The binder, a nanobody, covers a surface of strands, loops and one helix on the actinomycete UPF0225 protein FHX52_1342, a patch that mixes aromatic and charged side chains and takes in the target's C-terminus.

Target sequence: MTLGGGSRVVPEGELCPCDSTLPYAACCGPLVAGERLASTAEQLMRSRYTAYAVGEALHGWRTWHPATRPERVTPDPATTWTGLTVLRVEGGGEDDETGVVEFVARWREPSAGRGARTGELHEVSRFGRRAGRWLYVDGDVG

Starting binder sequence: QVQLQESGGGLVQAGGSLRLSCAASGSISDYPEKGWYRQAPGKQREFVAISLGMFLLYAGSVKGRFTISRDNAKNTVYLQMNSLEPEDTAVYYCNVKRFSEEYWGQGTQVTVSA

The two are predicted to dock like this:
């Protein structure tokens, strides 16, 4: 665990950071821990958001499609993620090979000694299945 | 419309360092995708380092030698380039993007001599 911006432990029974209204342990927790694979693109997307929100960046890298994954990916340390709203899901079901998930992630950016800034990331994310696994391919951000 | 101006390029010996700056005429926090590309003579433009949503992304060609950062209060994106090699010689471009809205700077020349 790193000070100030590192990962945090999610208390037992706490609601999932992805705002599904389910407990973390019954939502993204098993996926972030690598104990279960996502059954749908939306499940994967929520688990990737949650992983970054709690500082578990390796989950994000491991679930990035190898064909599009950059050589090196690091979390942006200036961003604290504070909420998620899924706007649209197209495809990405248990029997699909591709999917699109459109979402808004809310963020806060603490400043050194001055007030925090808040905002939103709007993304249309594309997902593909490879060898039975859902993987993030790429996305358009706004 | 956002205007971007790169600075900090120049001539440097191999092994040296440079810090590129990209000053924006508007808020860079409105553009979740921002970063640096480069184009060497006779080659296609390639990405170098990008801040994209929740990530900082780096091309394999930079081999951990470059670091992207930003100062949202100054509307400026930076590229710290260490251990420069002759193959890093290129025009370096700043870019900001959200959905279909994309802006480029004019570029700054980086030349690395042997």
């Amino acid at each position: 665990m790193t000070l100030g911006g590192g990962s945090r432990v999610v208390p037992e029974g706490e609601l999932c950071p992805c705002d599904s209204t389910l407990p973390y342990a019954a939502c993204c927790g098993p996926l972030v821990a690598g104990e279960r694979l996502a059954s749908t693109a939306e499940q994967l997307m929520r688990s990737r958001y949650t992983a970054y929100a709690v500082g578990e960046a390796l989950h994000g890298w491991r679930t990035w499609h190898p064909a599009t994954r950059p050589e090196r990916v690091t979390p942006d340390p200036a961003t604290t993620w504070t909420g998620l709203t899924v706007l649209r899901v197209e495809g990405g079901g248990e029997d699909d090979e591709t999917g699109v998930v459109e979402f808004v992630a809310r963020w806060r950016e603490p400043s050194a000694g001055r007030g925090a800034r808040t905002g939103e990331l709007h993304e249309v994310s594309r997902f593909g299945r490879r060898a039975g696994r859902w993987l993030y391919v790429d996305g358009d951000v706004g | 419309q956002v205007q971007l101006q790169e600075s900090g390029g120049g001539l440097v010996q191999a092994g040296g360092s440079l810090r590129l700056s990209c000053a924006a005429s508007g808020s860079i926090s409105d553009y979740p995708e921002k970063g640096w590309y480069r184009q060497a003579p006779g080659k296609q433009r390639e990405f170098v380092a990008i801040s994209l949503g929740m990530f900082l992304l780096y091309a394999g060609s930079v081999k951990g030698r470059f670091t992207i950062s930003r100062d949202n209060a100054k509307n400026t994106v930076y590229l710290q380039m260490n251990s420069l090699e002759p193959e890093d010689t290129a025009v370096y471009y700043c870019n900001v993007k959200r959905f279909s809205e994309e802006y480029w700077g004019q570029g700054t020349q980086v030349t690395v001599s042997a």

All structures and binding effects here come from computation rather than measurement. Numbering runs sequentially along each chain, not by an antibody scheme. Each candidate makes replacements in the best binder so far, called the parent.

## Candidate 1

Problem: Binder Leu56, in CDR2, touches target Asp76 and forms a backbone hydrogen bond with Thr74. How does proline in place of Leu56 alter the interaction?

Solution: The predicted interaction is greatly diminished, and the parent stays. No reliable bound arrangement emerges. Proline lacks an amide hydrogen and restricts the backbone, so it probably disrupts pairing with the target strand.

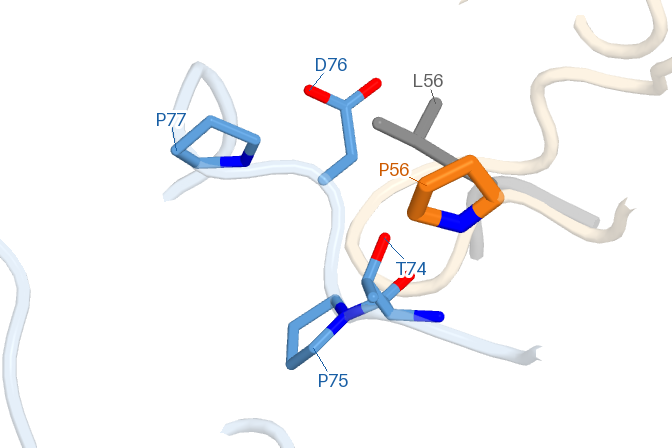
Proline (orange) in place of Leu56 (gray), overlaid on the parent's pose beside target Thr74 and Asp76 (blue). In every panel, a dashed line is a polar contact in that particular model; the description keeps to bonds found in a majority of the models.

## Candidate 2

Problem: Binder Phe99, in CDR3, lies against target His122 and Asp140 through Gly142. What is the binding outcome of tryptophan in place of Phe99?

Solution: A predicted improvement, which is carried forward. Tryptophan keeps those contacts and a backbone bond to target Val141, and adds Val124. Its larger ring probably covers this patch better, though contacts also shift elsewhere.

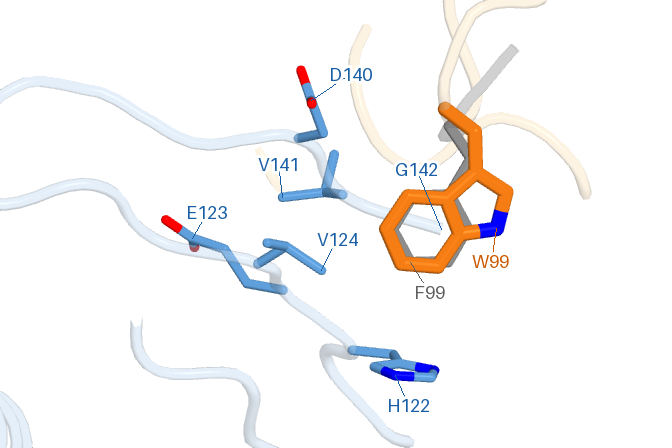
Tryptophan in place of Phe99, with target His122, Val124 and Val141.

## Candidate 3

Problem: Binder Ser29, in CDR1, has no lasting contact with the target. Is isoleucine in place of Ser29 bad news for binding?

Solution: No, the prediction is good news, and this becomes the parent. Isoleucine reaches target Trp107 and Arg117, plausibly burying nonpolar surface against the ring and the arginine's carbon chain.

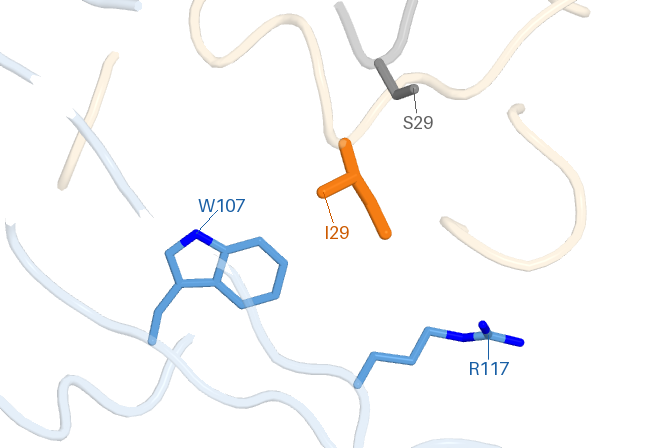
Isoleucine in place of Ser29, with target Trp107 and Arg117.

## Candidate 4

Problem: Binder Tyr58, in CDR2, rests against target Arg72, and their backbones share a hydrogen bond. Would you expect asparagine in place of Tyr58 to loosen the hold?

Solution: No, the modelled hold is about the same, and the parent stays. Asparagine preserves both interactions, suggesting that the aromatic ring is dispensable.

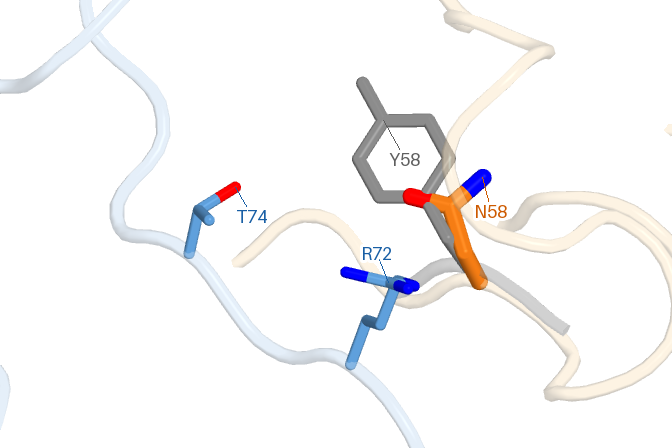
Asparagine in place of Tyr58, with target Arg72 and Thr74.

## Candidate 5

Problem: Binder Ile29 touches target Trp107 and Arg117; binder Leu57 touches Trp64, Pro70 and Val73; binder Tyr58 pairs with Arg72. How do leucine in place of Ile29, glutamate in place of Leu57 and asparagine in place of Tyr58 alter the interaction?

Solution: The computed interaction is greatly diminished, so none is kept. Position 29 loses target Trp107, position 57 loses Val73, and position 58 loses its backbone bond. Asparagine alone is tolerated, making the charge on a nonpolar patch a suspect, but glutamate's effect is not isolated.

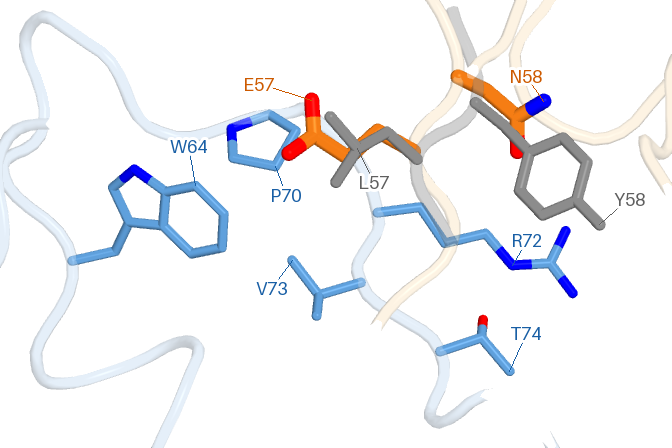
Glutamate in place of Leu57 and asparagine in place of Tyr58, with target Trp64, Pro70 and Arg72.

## Candidate 6

Problem: Binder Tyr58 both touches and hydrogen-bonds to target Arg72. What is the binding outcome of isoleucine in its place?

Solution: A predicted reduction, so tyrosine stays. Isoleucine only grazes target Arg72, the backbone bond disappears, and binder Lys63 brings a like charge near that arginine. Branching close to the backbone may disturb the pairing.

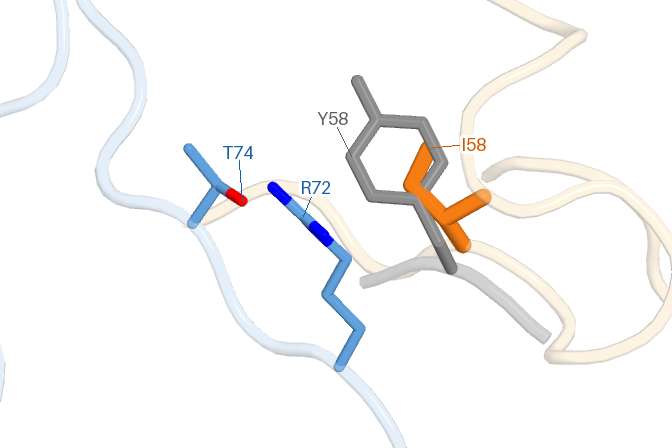
Isoleucine in place of Tyr58, with target Arg72 and Thr74.

## Candidate 7

Problem: Binder Leu56 pairs with target Thr74 and touches Asp76. Is tryptophan in place of Leu56 bad news for binding?

Solution: No, it is predicted to be neither good nor bad, and leucine stays. Tryptophan retains the backbone bond and adds contact with target Thr74 and Pro77, but that extra surface apparently contributes little.

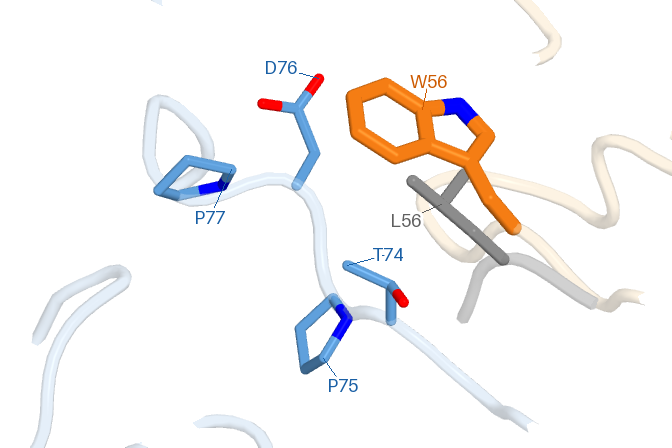
Tryptophan in place of Leu56, with target Thr74, Asp76 and Pro77.

## Candidate 8

Problem: Binder Leu57 sits against target Trp64, Pro70 and Val73. Would you expect alanine in place of Leu57 to loosen the hold?

Solution: No, the modelled hold tightens, and alanine is carried forward. It touches only target Pro70, while binder Met54 loses its backbone bond to target Asp76. These contacts do not explain the gain.

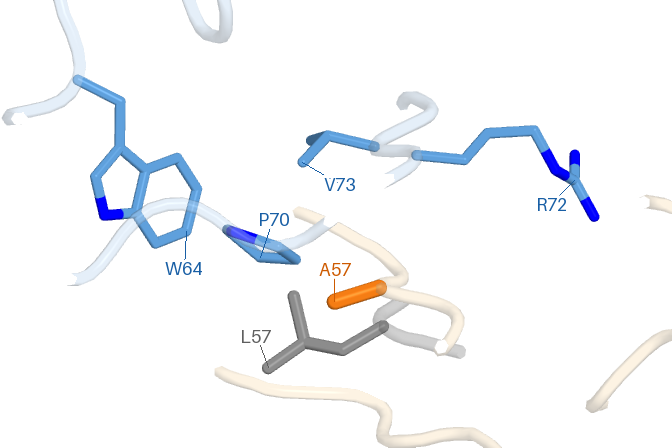
Alanine in place of Leu57, with target Trp64, Pro70 and Val73.

## Candidate 9

Problem: Binder Tyr58 still lies along target Arg72. How does leucine in place of Tyr58 alter the interaction?

Solution: The predicted interaction is diminished, and the parent stays. Leucine keeps both the contact and the backbone bond, leaving the cause unclear. Flat, polar groups like those of tyrosine and asparagine may suit the arginine better than aliphatic ones.

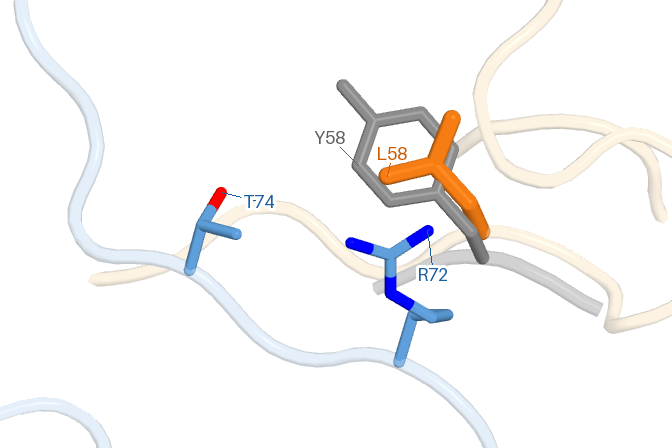
Leucine in place of Tyr58, with target Arg72 and Thr74.

## Candidate 10

Problem: Binder Pro32 touches target Leu121, Val141 and Gly142; binder Met54 touches Tyr49, Tyr52 and Trp81; binder Ala57 touches Pro70. What is the binding outcome of aspartate in place of both Pro32 and Met54, with serine in place of Ala57?

Solution: A large predicted reduction, and none is kept. The binder cannot be placed on the target with confidence. Burying aspartate among aromatic rings is likely costly, although any of the three replacements could contribute.

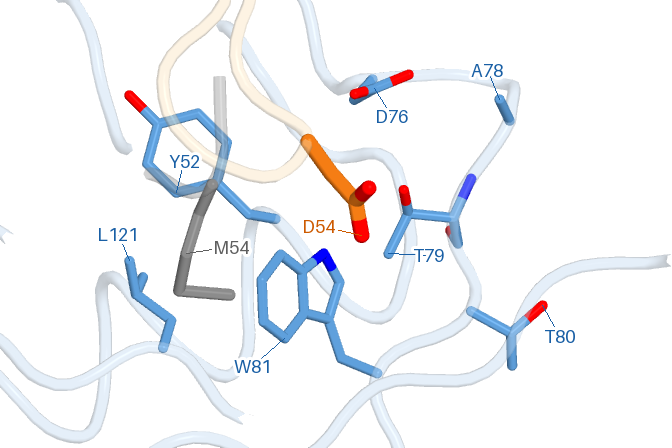
Aspartate in place of Met54, overlaid on the parent's pose beside target Tyr52, Asp76 and Trp81.

## Candidate 11

Problem: Binder Pro32 meets target Leu121 and the C-terminus, binder Met54 occupies the aromatic pocket, and binder Phe55 touches target Tyr52, Trp64 and Val73. Are asparagine in place of Pro32, leucine in place of Met54 and glutamine in place of Phe55 bad news for binding?

Solution: No, together they are predicted good news, and all are carried forward. Binder Asn32 hydrogen-bonds to the backbone of target Glu120 and Gly142. Binder Leu54 keeps the aromatic contacts and adds target Phe103 and Leu121. Binder Gln55 retains its neighbours and gains a hydrogen bond to target Tyr52. New bonds and fuller packing may both help, but no single replacement can be credited.

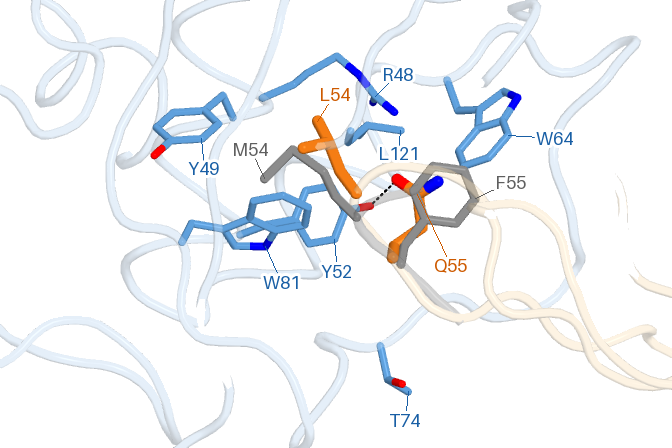
Leucine in place of Met54 and glutamine in place of Phe55, with target Tyr49, Tyr52, Trp64 and Trp81.

## Candidate 12

Problem: Binder Ile29 touches target Trp107 and Arg117, binder Leu54 sits in the aromatic pocket, and binder Tyr58 pairs with target Arg72. Would leucine in place of both Ile29 and Tyr58, with phenylalanine in place of Leu54, loosen the hold?

Solution: Yes, the modelled hold loosens greatly, and the parent stays. Phenylalanine adds target Ala105, but position 29 loses Arg117 and position 58 keeps only its backbone bond. Leucine at 58 is already unfavorable alone, and crowding in the pocket may add to the cost.

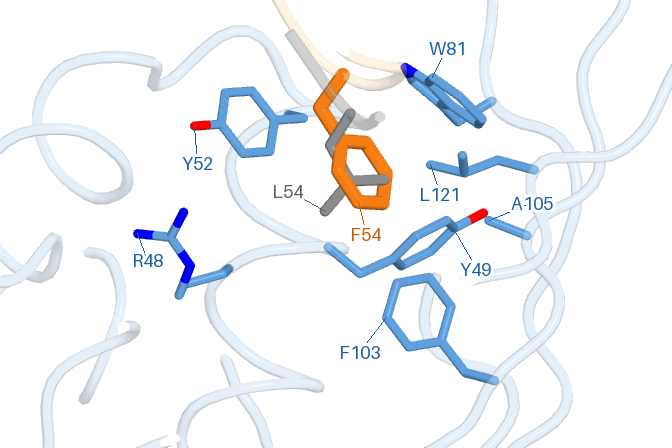
Phenylalanine in place of Leu54, with target Tyr49, Trp81, Phe103 and Ala105.

## Candidate 13

Problem: Binder Leu56 bonds to the backbone of target Thr74 and rests against Asp76. How does lysine in place of Leu56 alter the interaction?

Solution: The computed interaction is greatly diminished, so leucine stays. No dependable complex emerges, leaving no contacts to explain why. A nearby aspartate evidently does not guarantee that a positive charge helps.

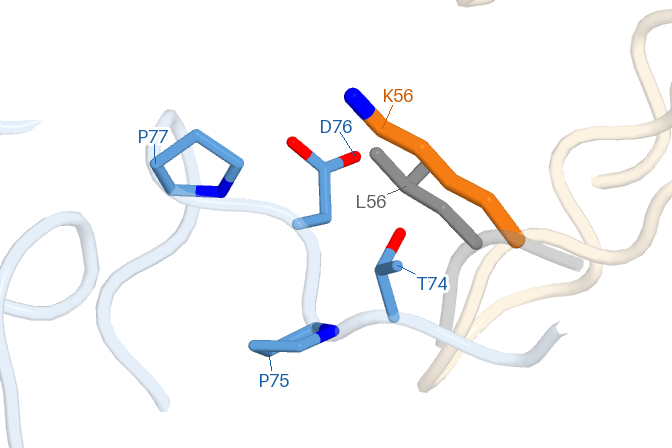
Lysine in place of Leu56, with target Thr74 and Asp76.

## Candidate 14

Problem: Binder Ile29 touches target Trp107 and Arg117, while binder Leu56 and Tyr58 pair with target Thr74 and Arg72. What is the binding outcome of asparagine in place of Ile29, tyrosine in place of Leu56 and histidine in place of Tyr58?

Solution: A large predicted reduction, and none is kept. Both backbone bonds survive and tyrosine hydrogen-bonds to target Asp76, but asparagine scarcely reaches Trp107, and binder Leu54 loses target Tyr49. Lost nonpolar contact may be responsible, though the three effects cannot be separated.

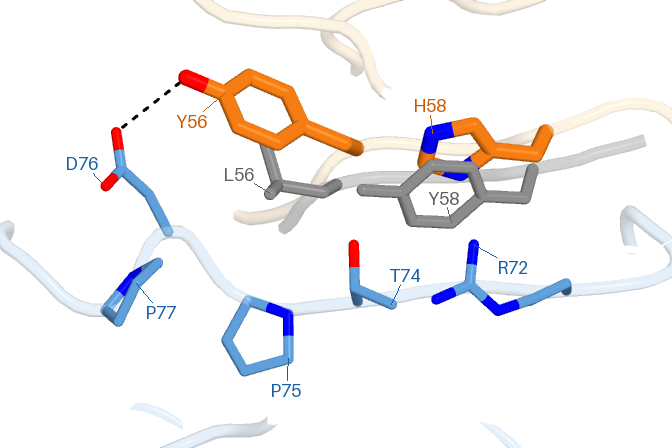
Tyrosine in place of Leu56 and histidine in place of Tyr58, with target Arg72, Thr74 and Asp76.

## Candidate 15

Problem: Binder Ile29 leans on target Trp107 and Arg117. Is methionine in place of Ile29 bad news for binding?

Solution: No, the prediction is neither good nor bad, and isoleucine stays. Methionine reaches both residues, suggesting that another nonpolar chain can do the same job.

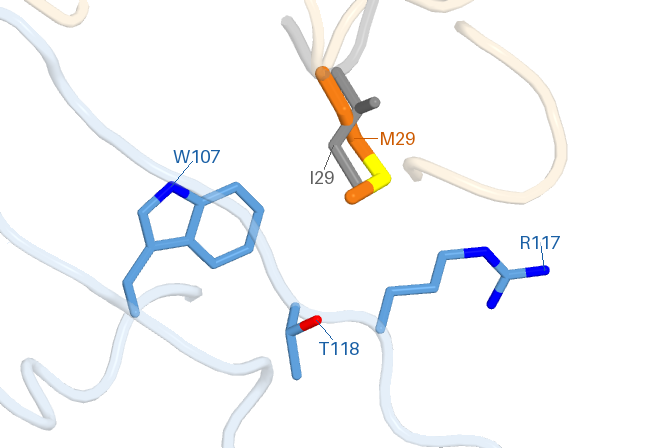
Methionine in place of Ile29, with target Trp107 and Arg117.

## What the target wants

The best design is candidate 11, which has a confidently modelled interface and is predicted to bind far better than the start. Its replacements are Ile29, Asn32, Leu54, Gln55, Ala57 and Trp99.

Final binder sequence: QVQLQESGGGLVQAGGSLRLSCAASGSIIDYNEKGWYRQAPGKQREFVAISLGLQLAYAGSVKGRFTISRDNAKNTVYLQMNSLEPEDTAVYYCNVKRWSEEYWGQGTQVTVSA

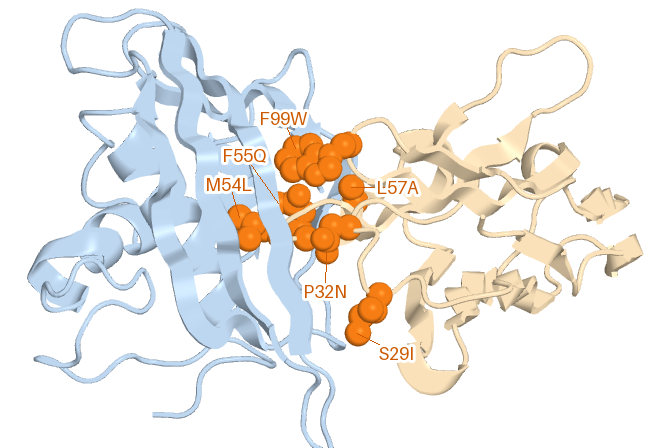
The final complex, with the target pale blue, the binder pale orange and the replaced side chains as orange spheres.

The predictions favor a binder whose backbone at 56 and 58 pairs with target Thr74 and Arg72. Leucine or tryptophan suits 56, tyrosine or asparagine suits 58, and small alanine beats leucine between them. They also favor tryptophan at 99, beside the target's C-terminus, and isoleucine or methionine at 29, spanning target Trp107 and Arg117. Binder Leu54 in the aromatic pocket and hydrogen-bonding Asn32 and Gln55 are favored as a set.

The predictions argue against proline or lysine at 56 and leucine or isoleucine at 58. Acidic residues at 32, 54 and 57 also look risky, as do phenylalanine at 54 and leucine or asparagine at 29, though that evidence comes only from combined replacements.